User: The surface my minibinder covers is a mostly helical patch on an antibiotic biosynthesis monooxygenase from Pseudomonadaceae.

Target: MYAFTLQAHTLPEKSQAFEDLFRTYLTPSRAEEGCIQYHMLRDASDPTLFTFFEVWQSREHLAIHSSLPHMREFHERRMEYLRRDFDIQEVEVMQPR

Starting binder: MTEAEIVAEIRRILESKLEPHIRVDKLAAIIRELGGEDGEFFLRVMKKHFPPLGRFVEQQLAQ

What does this patch offer?

Advisor: Target Leu62, Ala63 and Ile64 provide nonpolar surface, alongside its Ser66, Ser67 and His75 and its charged Glu33, Arg59, Glu60, Arg72 and Arg78. All structures and outcomes here are computed predictions, so real binding may differ. Residues are the binder's unless marked as the target's, and the reference is the best design so far.

User: Evaluate how Glu19→Ser + His21→Ser + Leu53→Lys affects the starting binder.

Advisor: It is predicted to underperform badly. The substitutions remove a salt bridge to target Arg78 and replace side chains resting on target His75 and Glu60. No reliable pose emerges, so the new contacts are unknown.

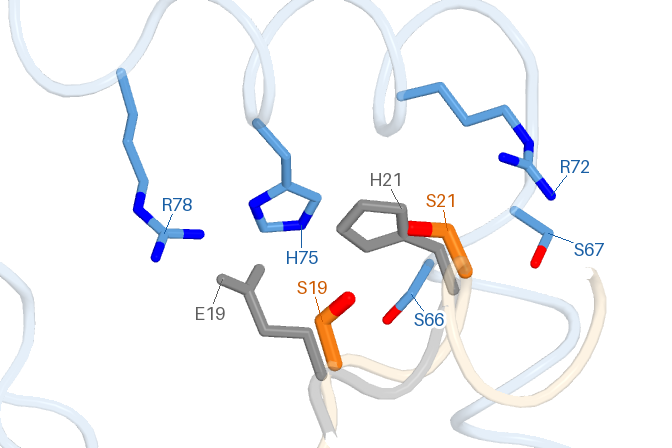
His21→Ser + Glu19→Ser overlaid on the earlier pose, with old side chains gray, new ones orange, and target residues, including His75 and Arg78, blue. These views use one predicted model apiece and draw its polar contacts as dashes; the text goes by what most predictions agree on, which may be fewer bonds.

User: Does Leu14→Phe + Asp25→Thr + Pro52→Ala outperform the reference?

Advisor: No, predicted binding is far worse. Leu14 normally meets target Glu60, and Asp25 pairs with target Arg72. Threonine lacks that charge, but without a dependable pose the cause stays uncertain.

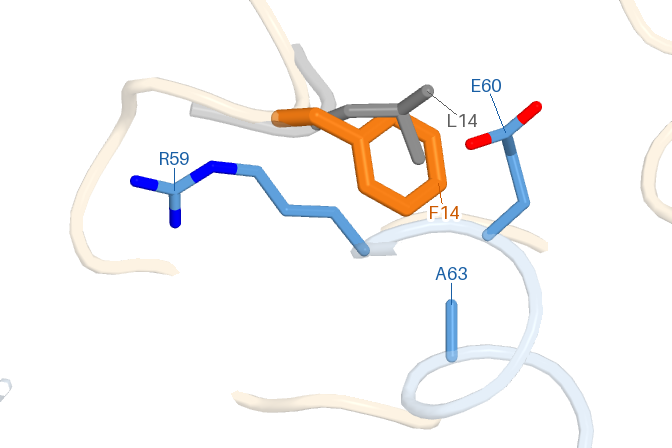
Leu14→Phe overlaid on the earlier pose, beside target Arg59 and Glu60.

User: Could Glu15→Arg + Glu19→Asp + Arg23→Trp give a tighter hold?

Advisor: Yes, a much tighter predicted hold, making this the reference. In helix 2, Arg23 faces the like-charged target Arg59, whereas Trp23 lies across target Arg59, Leu62 and Ala63. Trading repulsion for a broad aromatic face plausibly helps, though this round cannot isolate it. Asp19 keeps the bridge to target Arg78, while Arg15 brings its own positive charge near target Arg59.

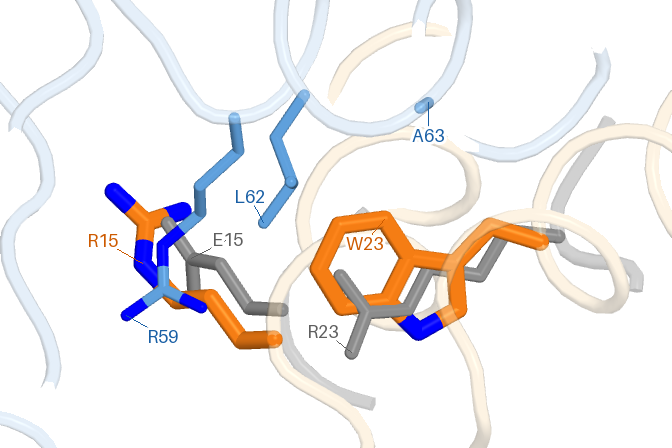
Arg23→Trp + Glu15→Arg beside target Arg59, Leu62 and Ala63.

User: Evaluate Ala28→Leu + Ile30→Thr against that design.

Advisor: It is expected to outperform it and becomes the reference. Neither helix 2 position consistently touches the target before or after, so contacts do not explain the gain.

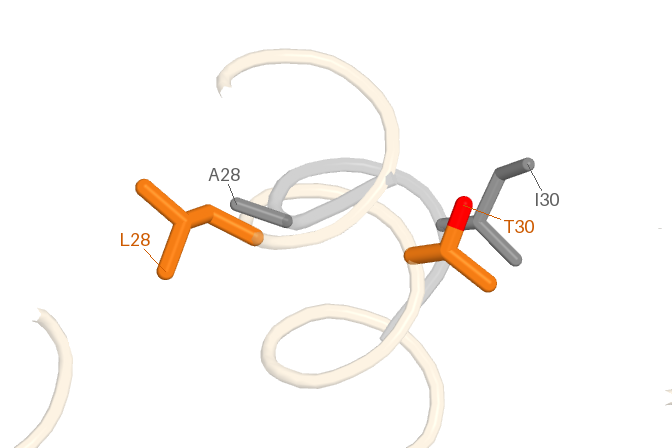
Ala28→Leu + Ile30→Thr, with no target residue near enough to draw.

User: Does Leu14→His + Trp23→Glu bind better than the reference?

Advisor: No, it is modelled as far worse. His14 retains a backbone hydrogen bond to target Arg59. Glu23 gains a salt bridge to that arginine but abandons target Leu62 and Ala63, suggesting that charge pairing cannot replace nonpolar coverage.

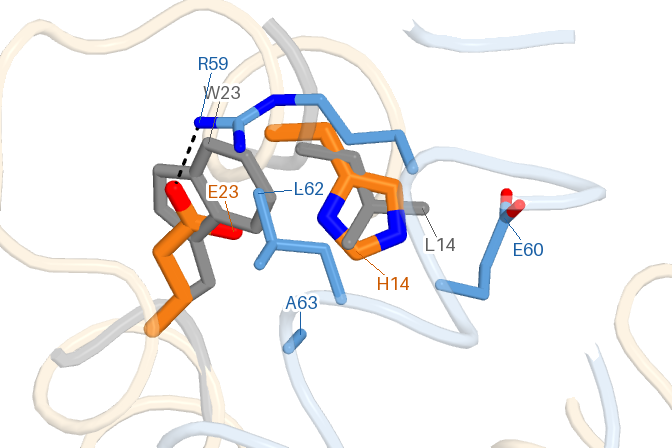
Leu14→His + Trp23→Glu beside target Arg59, Glu60, Leu62 and Ala63.

User: Could Phe50→Tyr + Arg55→Lys + Phe56→Gly tighten the hold?

Advisor: No, the predicted hold is looser. The pose shifts, with Tyr50 still against target Glu60 and position 55 losing a marginal contact with target Glu33. Glycine strips helix 4 of the ring covering target Ile64 and Ser67, probably the larger loss.

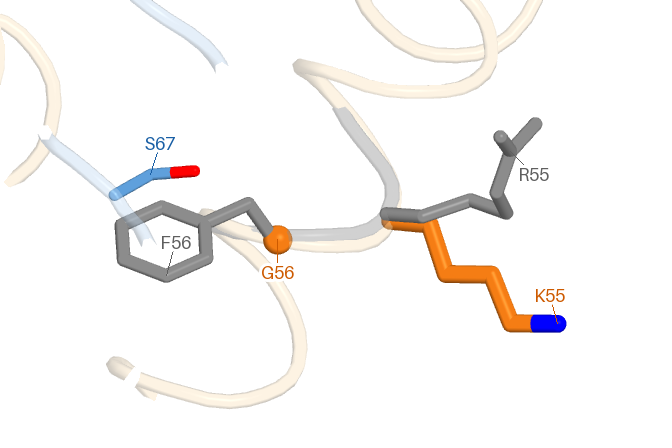
Phe56→Gly + Arg55→Lys near target Ser67, with the old binder overlaid on the new pose.

User: Evaluate the effect of His21→Phe + Val24→Met + Pro52→Ala.

Advisor: It is computed to fall far below the reference. Phe21 additionally reaches target Met71 and Phe86, Met24 keeps target Ala63 and Ser67, and Ala52 grazes target Ile64. Asp19 now approaches target Asp85, so repulsion may offset the added contacts.

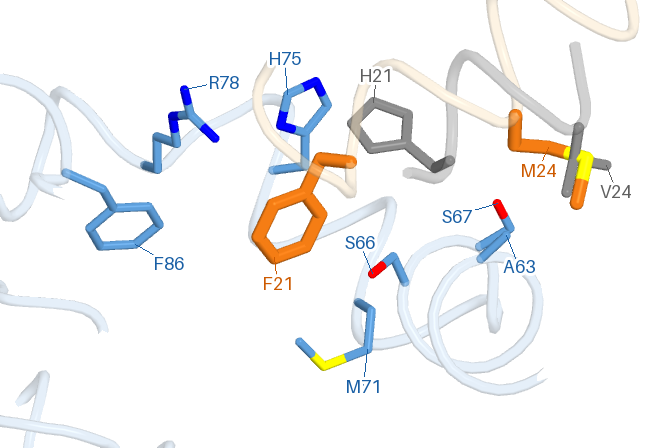
His21→Phe + Val24→Met beside target Ala63, Met71, His75 and Phe86.

User: Does Arg15→Glu + Asp19→Glu + Trp23→Arg outperform the reference?

Advisor: No, it underperforms heavily in the prediction. Restoring these starting residues again sets Arg23 near target Arg59, removes the aromatic cover, and costs Leu14 its backbone hydrogen bond.

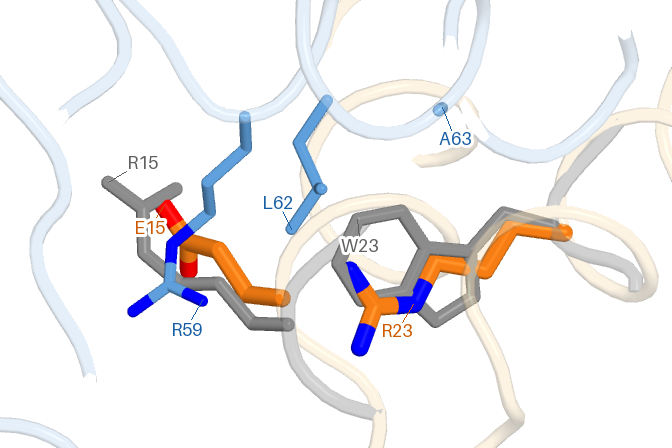
Trp23→Arg + Arg15→Glu beside target Arg59, Leu62 and Ala63.

User: Could Val24→Gln + Phe50→Ala + Arg55→Trp strengthen the grip?

Advisor: No, a far weaker grip is expected. A polar amide replaces the valine on target Ala63 and Ser67, the ring against target Glu60 disappears, and bulk arrives at peripheral position 55. Any could matter, as the binder cannot be placed reliably.

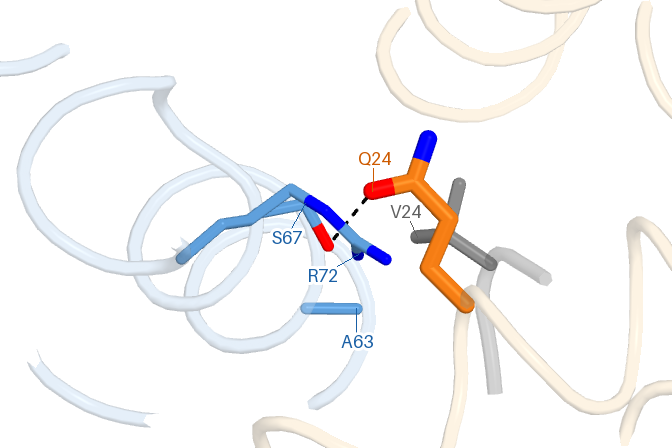
Val24→Gln beside target Ala63, Ser67 and Arg72.

User: Evaluate Arg15→Met + His21→Leu + Leu53→Met.

Advisor: It is predicted to trail the reference by far. Met15 stays on target Arg59 without repulsion, and Met53 stays on target Glu60. However, Leu21 trades target Ser66 for target Ser67 and Arg72, and Asp19 loses its salt bridge, which may outweigh that relief.

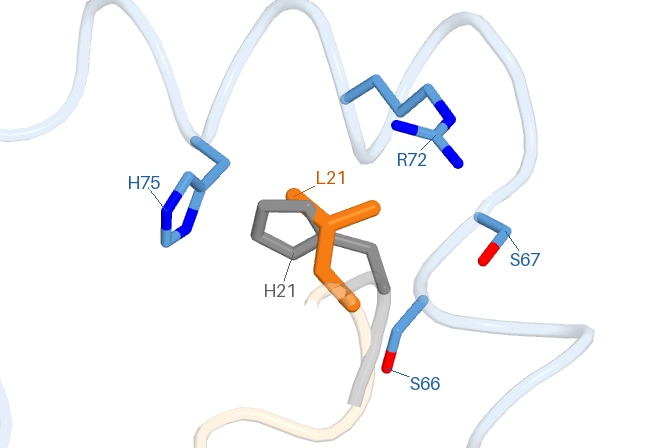
His21→Leu beside target Ser66, Ser67, Arg72 and His75.

User: Does Trp23→Asn + Asp25→Trp beat the reference?

Advisor: No, computed binding is much poorer. Asn23 makes no lasting contact, and Trp25 leans on target Arg72 without aspartate's complementary charge. Both losses plausibly contribute.

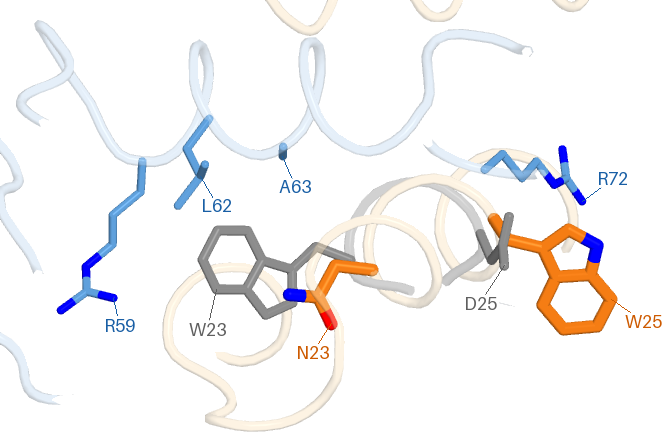
Trp23→Asn + Asp25→Trp beside target Arg59, Leu62 and Arg72.

User: Could Pro20→Tyr + His21→Ser + Trp23→Met hold the target more tightly?

Advisor: No, the modelled hold is far looser. Tyr20 extends from target Leu62 to hydrogen-bond with target Arg59, and Ser21 keeps histidine's partners. But Met23 only brushes target Ala63 and Asp19's salt bridge disappears, losses tyrosine apparently cannot repay.

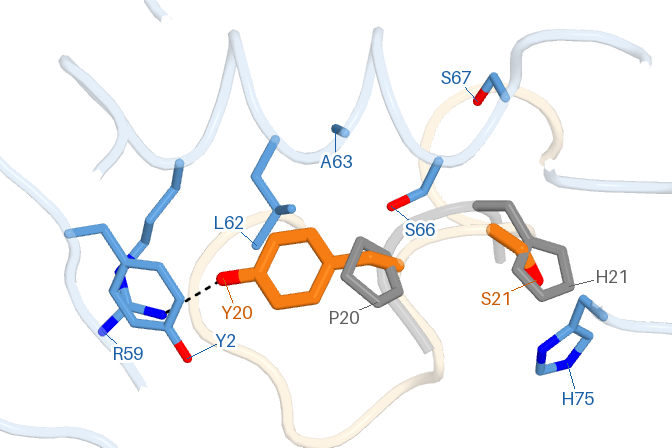
Pro20→Tyr + His21→Ser beside target Arg59, Leu62, Ser66 and His75.

User: Evaluate how Phe50→Trp + Leu53→His compares.

Advisor: It is expected to underperform severely. Both original side chains rest against target Glu60. A larger ring and a more polar neighbour may fit poorly there, though no trustworthy pose confirms this.

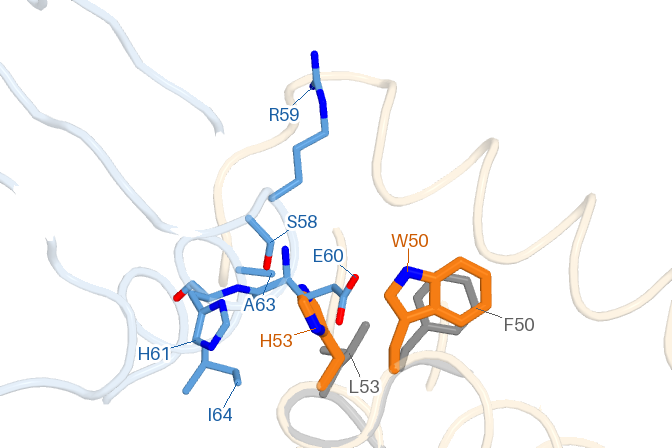
Leu53→His + Phe50→Trp overlaid on the earlier pose, beside target Glu60, His61 and Ile64.

User: Does Arg15→Asn + Phe50→Leu + Phe56→Glu outperform the reference?

Advisor: No, predicted binding drops sharply. Asn15 hydrogen-bonds to target Arg59, and Leu50 still meets target Glu60. Glu56 leaves target Ser67 and puts charge against the nonpolar target Ile64, a likely penalty alongside Asp19's lost bridge.

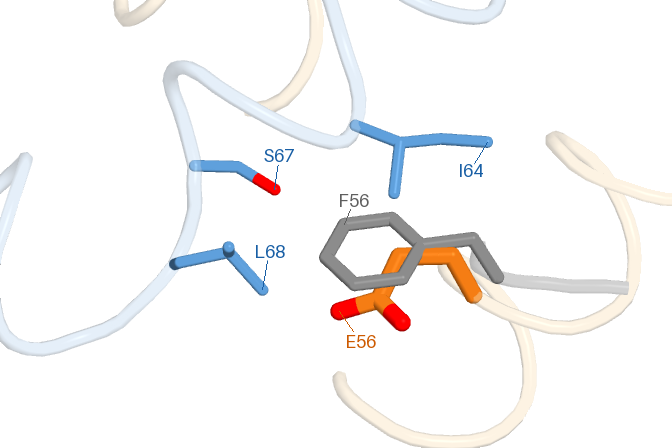
Phe56→Glu beside target Ile64, Ser67 and Leu68.

User: Could Ser16→Gln + Leu18→Thr + Pro52→Ser give a firmer hold?

Advisor: Yes, the predicted hold is firmer, and this becomes the reference. Where proline only skims the target, Ser52 in helix 4 hydrogen-bonds to target Glu33. That may explain the gain, although loop positions 16 and 18, without stable contacts before or after, could act indirectly.

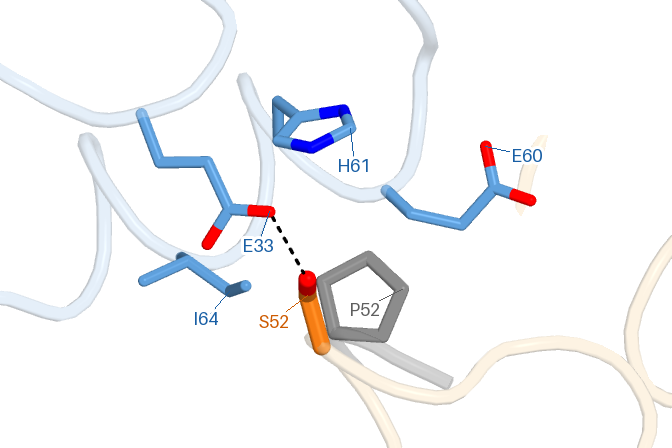
Pro52→Ser beside target Glu33, Glu60, His61 and Ile64.

User: Evaluate Leu14→Gln + Val24→Ile + Phe50→Tyr.

Advisor: It is modelled to underperform the reference greatly. Gln14, in helix 1, hydrogen-bonds to target Glu60 but gives up leucine's packing and backbone bond with target Arg59. Ile24 and Tyr50 keep their partners, so position 14 is the likeliest cause.

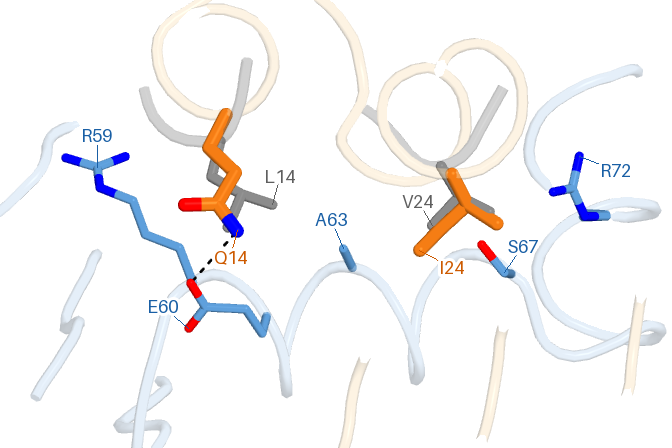
Val24→Ile + Leu14→Gln beside target Arg59, Glu60, Ala63 and Ser67.

User: Does Asp19→Ser + Pro20→Ser + Phe56→Trp improve on the reference?

Advisor: No, it is predicted to bind far worse. Ser20 and Trp56 add hydrogen bonds to target Ser66 and Ser67, respectively. These apparently fail to compensate for losing the bridge to target Arg78 and Ser52's bond to target Glu33.

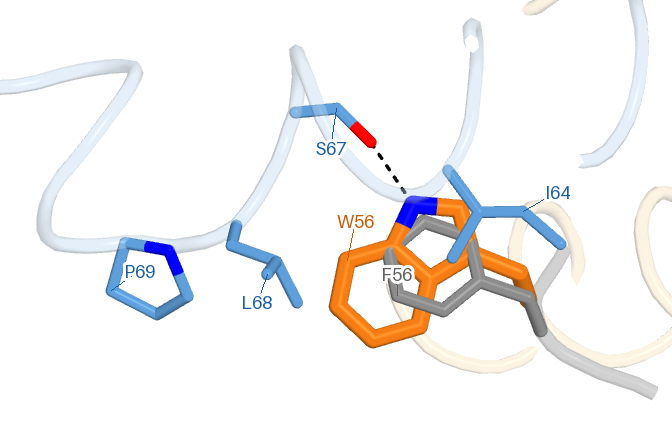
Phe56→Trp beside target Ile64, Ser67 and Leu68.

User: Which design is best overall?

Advisor: The one carrying Glu15→Arg + Ser16→Gln + Leu18→Thr + Glu19→Asp + Arg23→Trp + Ala28→Leu + Ile30→Thr + Pro52→Ser. It is predicted to bind far better than the start, with a confidently modelled interface.

Final binder: MTEAEIVAEIRRILRQKTDPHIWVDKLLATIRELGGEDGEFFLRVMKKHFPSLGRFVEQQLAQ

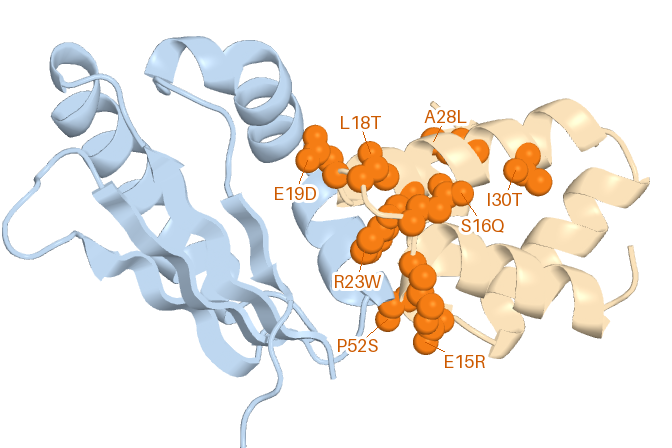
The final complex, with the target pale blue, the binder pale orange and substituted side chains as orange spheres.

User: What does this target want from a binder?

Advisor: The predictions favor a broad aromatic at position 23, over target Arg59, Leu62 and Ala63, and acids at 19 and 25, facing target Arg78 and Arg72. They favor keeping Leu14 against target Arg59, Pro20 and His21 around target Ser66, compact Val24 on target Ala63, Phe50 and Leu53 against target Glu60, and Phe56 over target Ile64. A small hydrogen-bond donor at 52 appears to suit target Glu33.

They disfavor variants that shrink or charge positions 23 and 56, or gain new contacts while sacrificing the salt bridges. Because every round combines substitutions, each of these preferences remains an inference.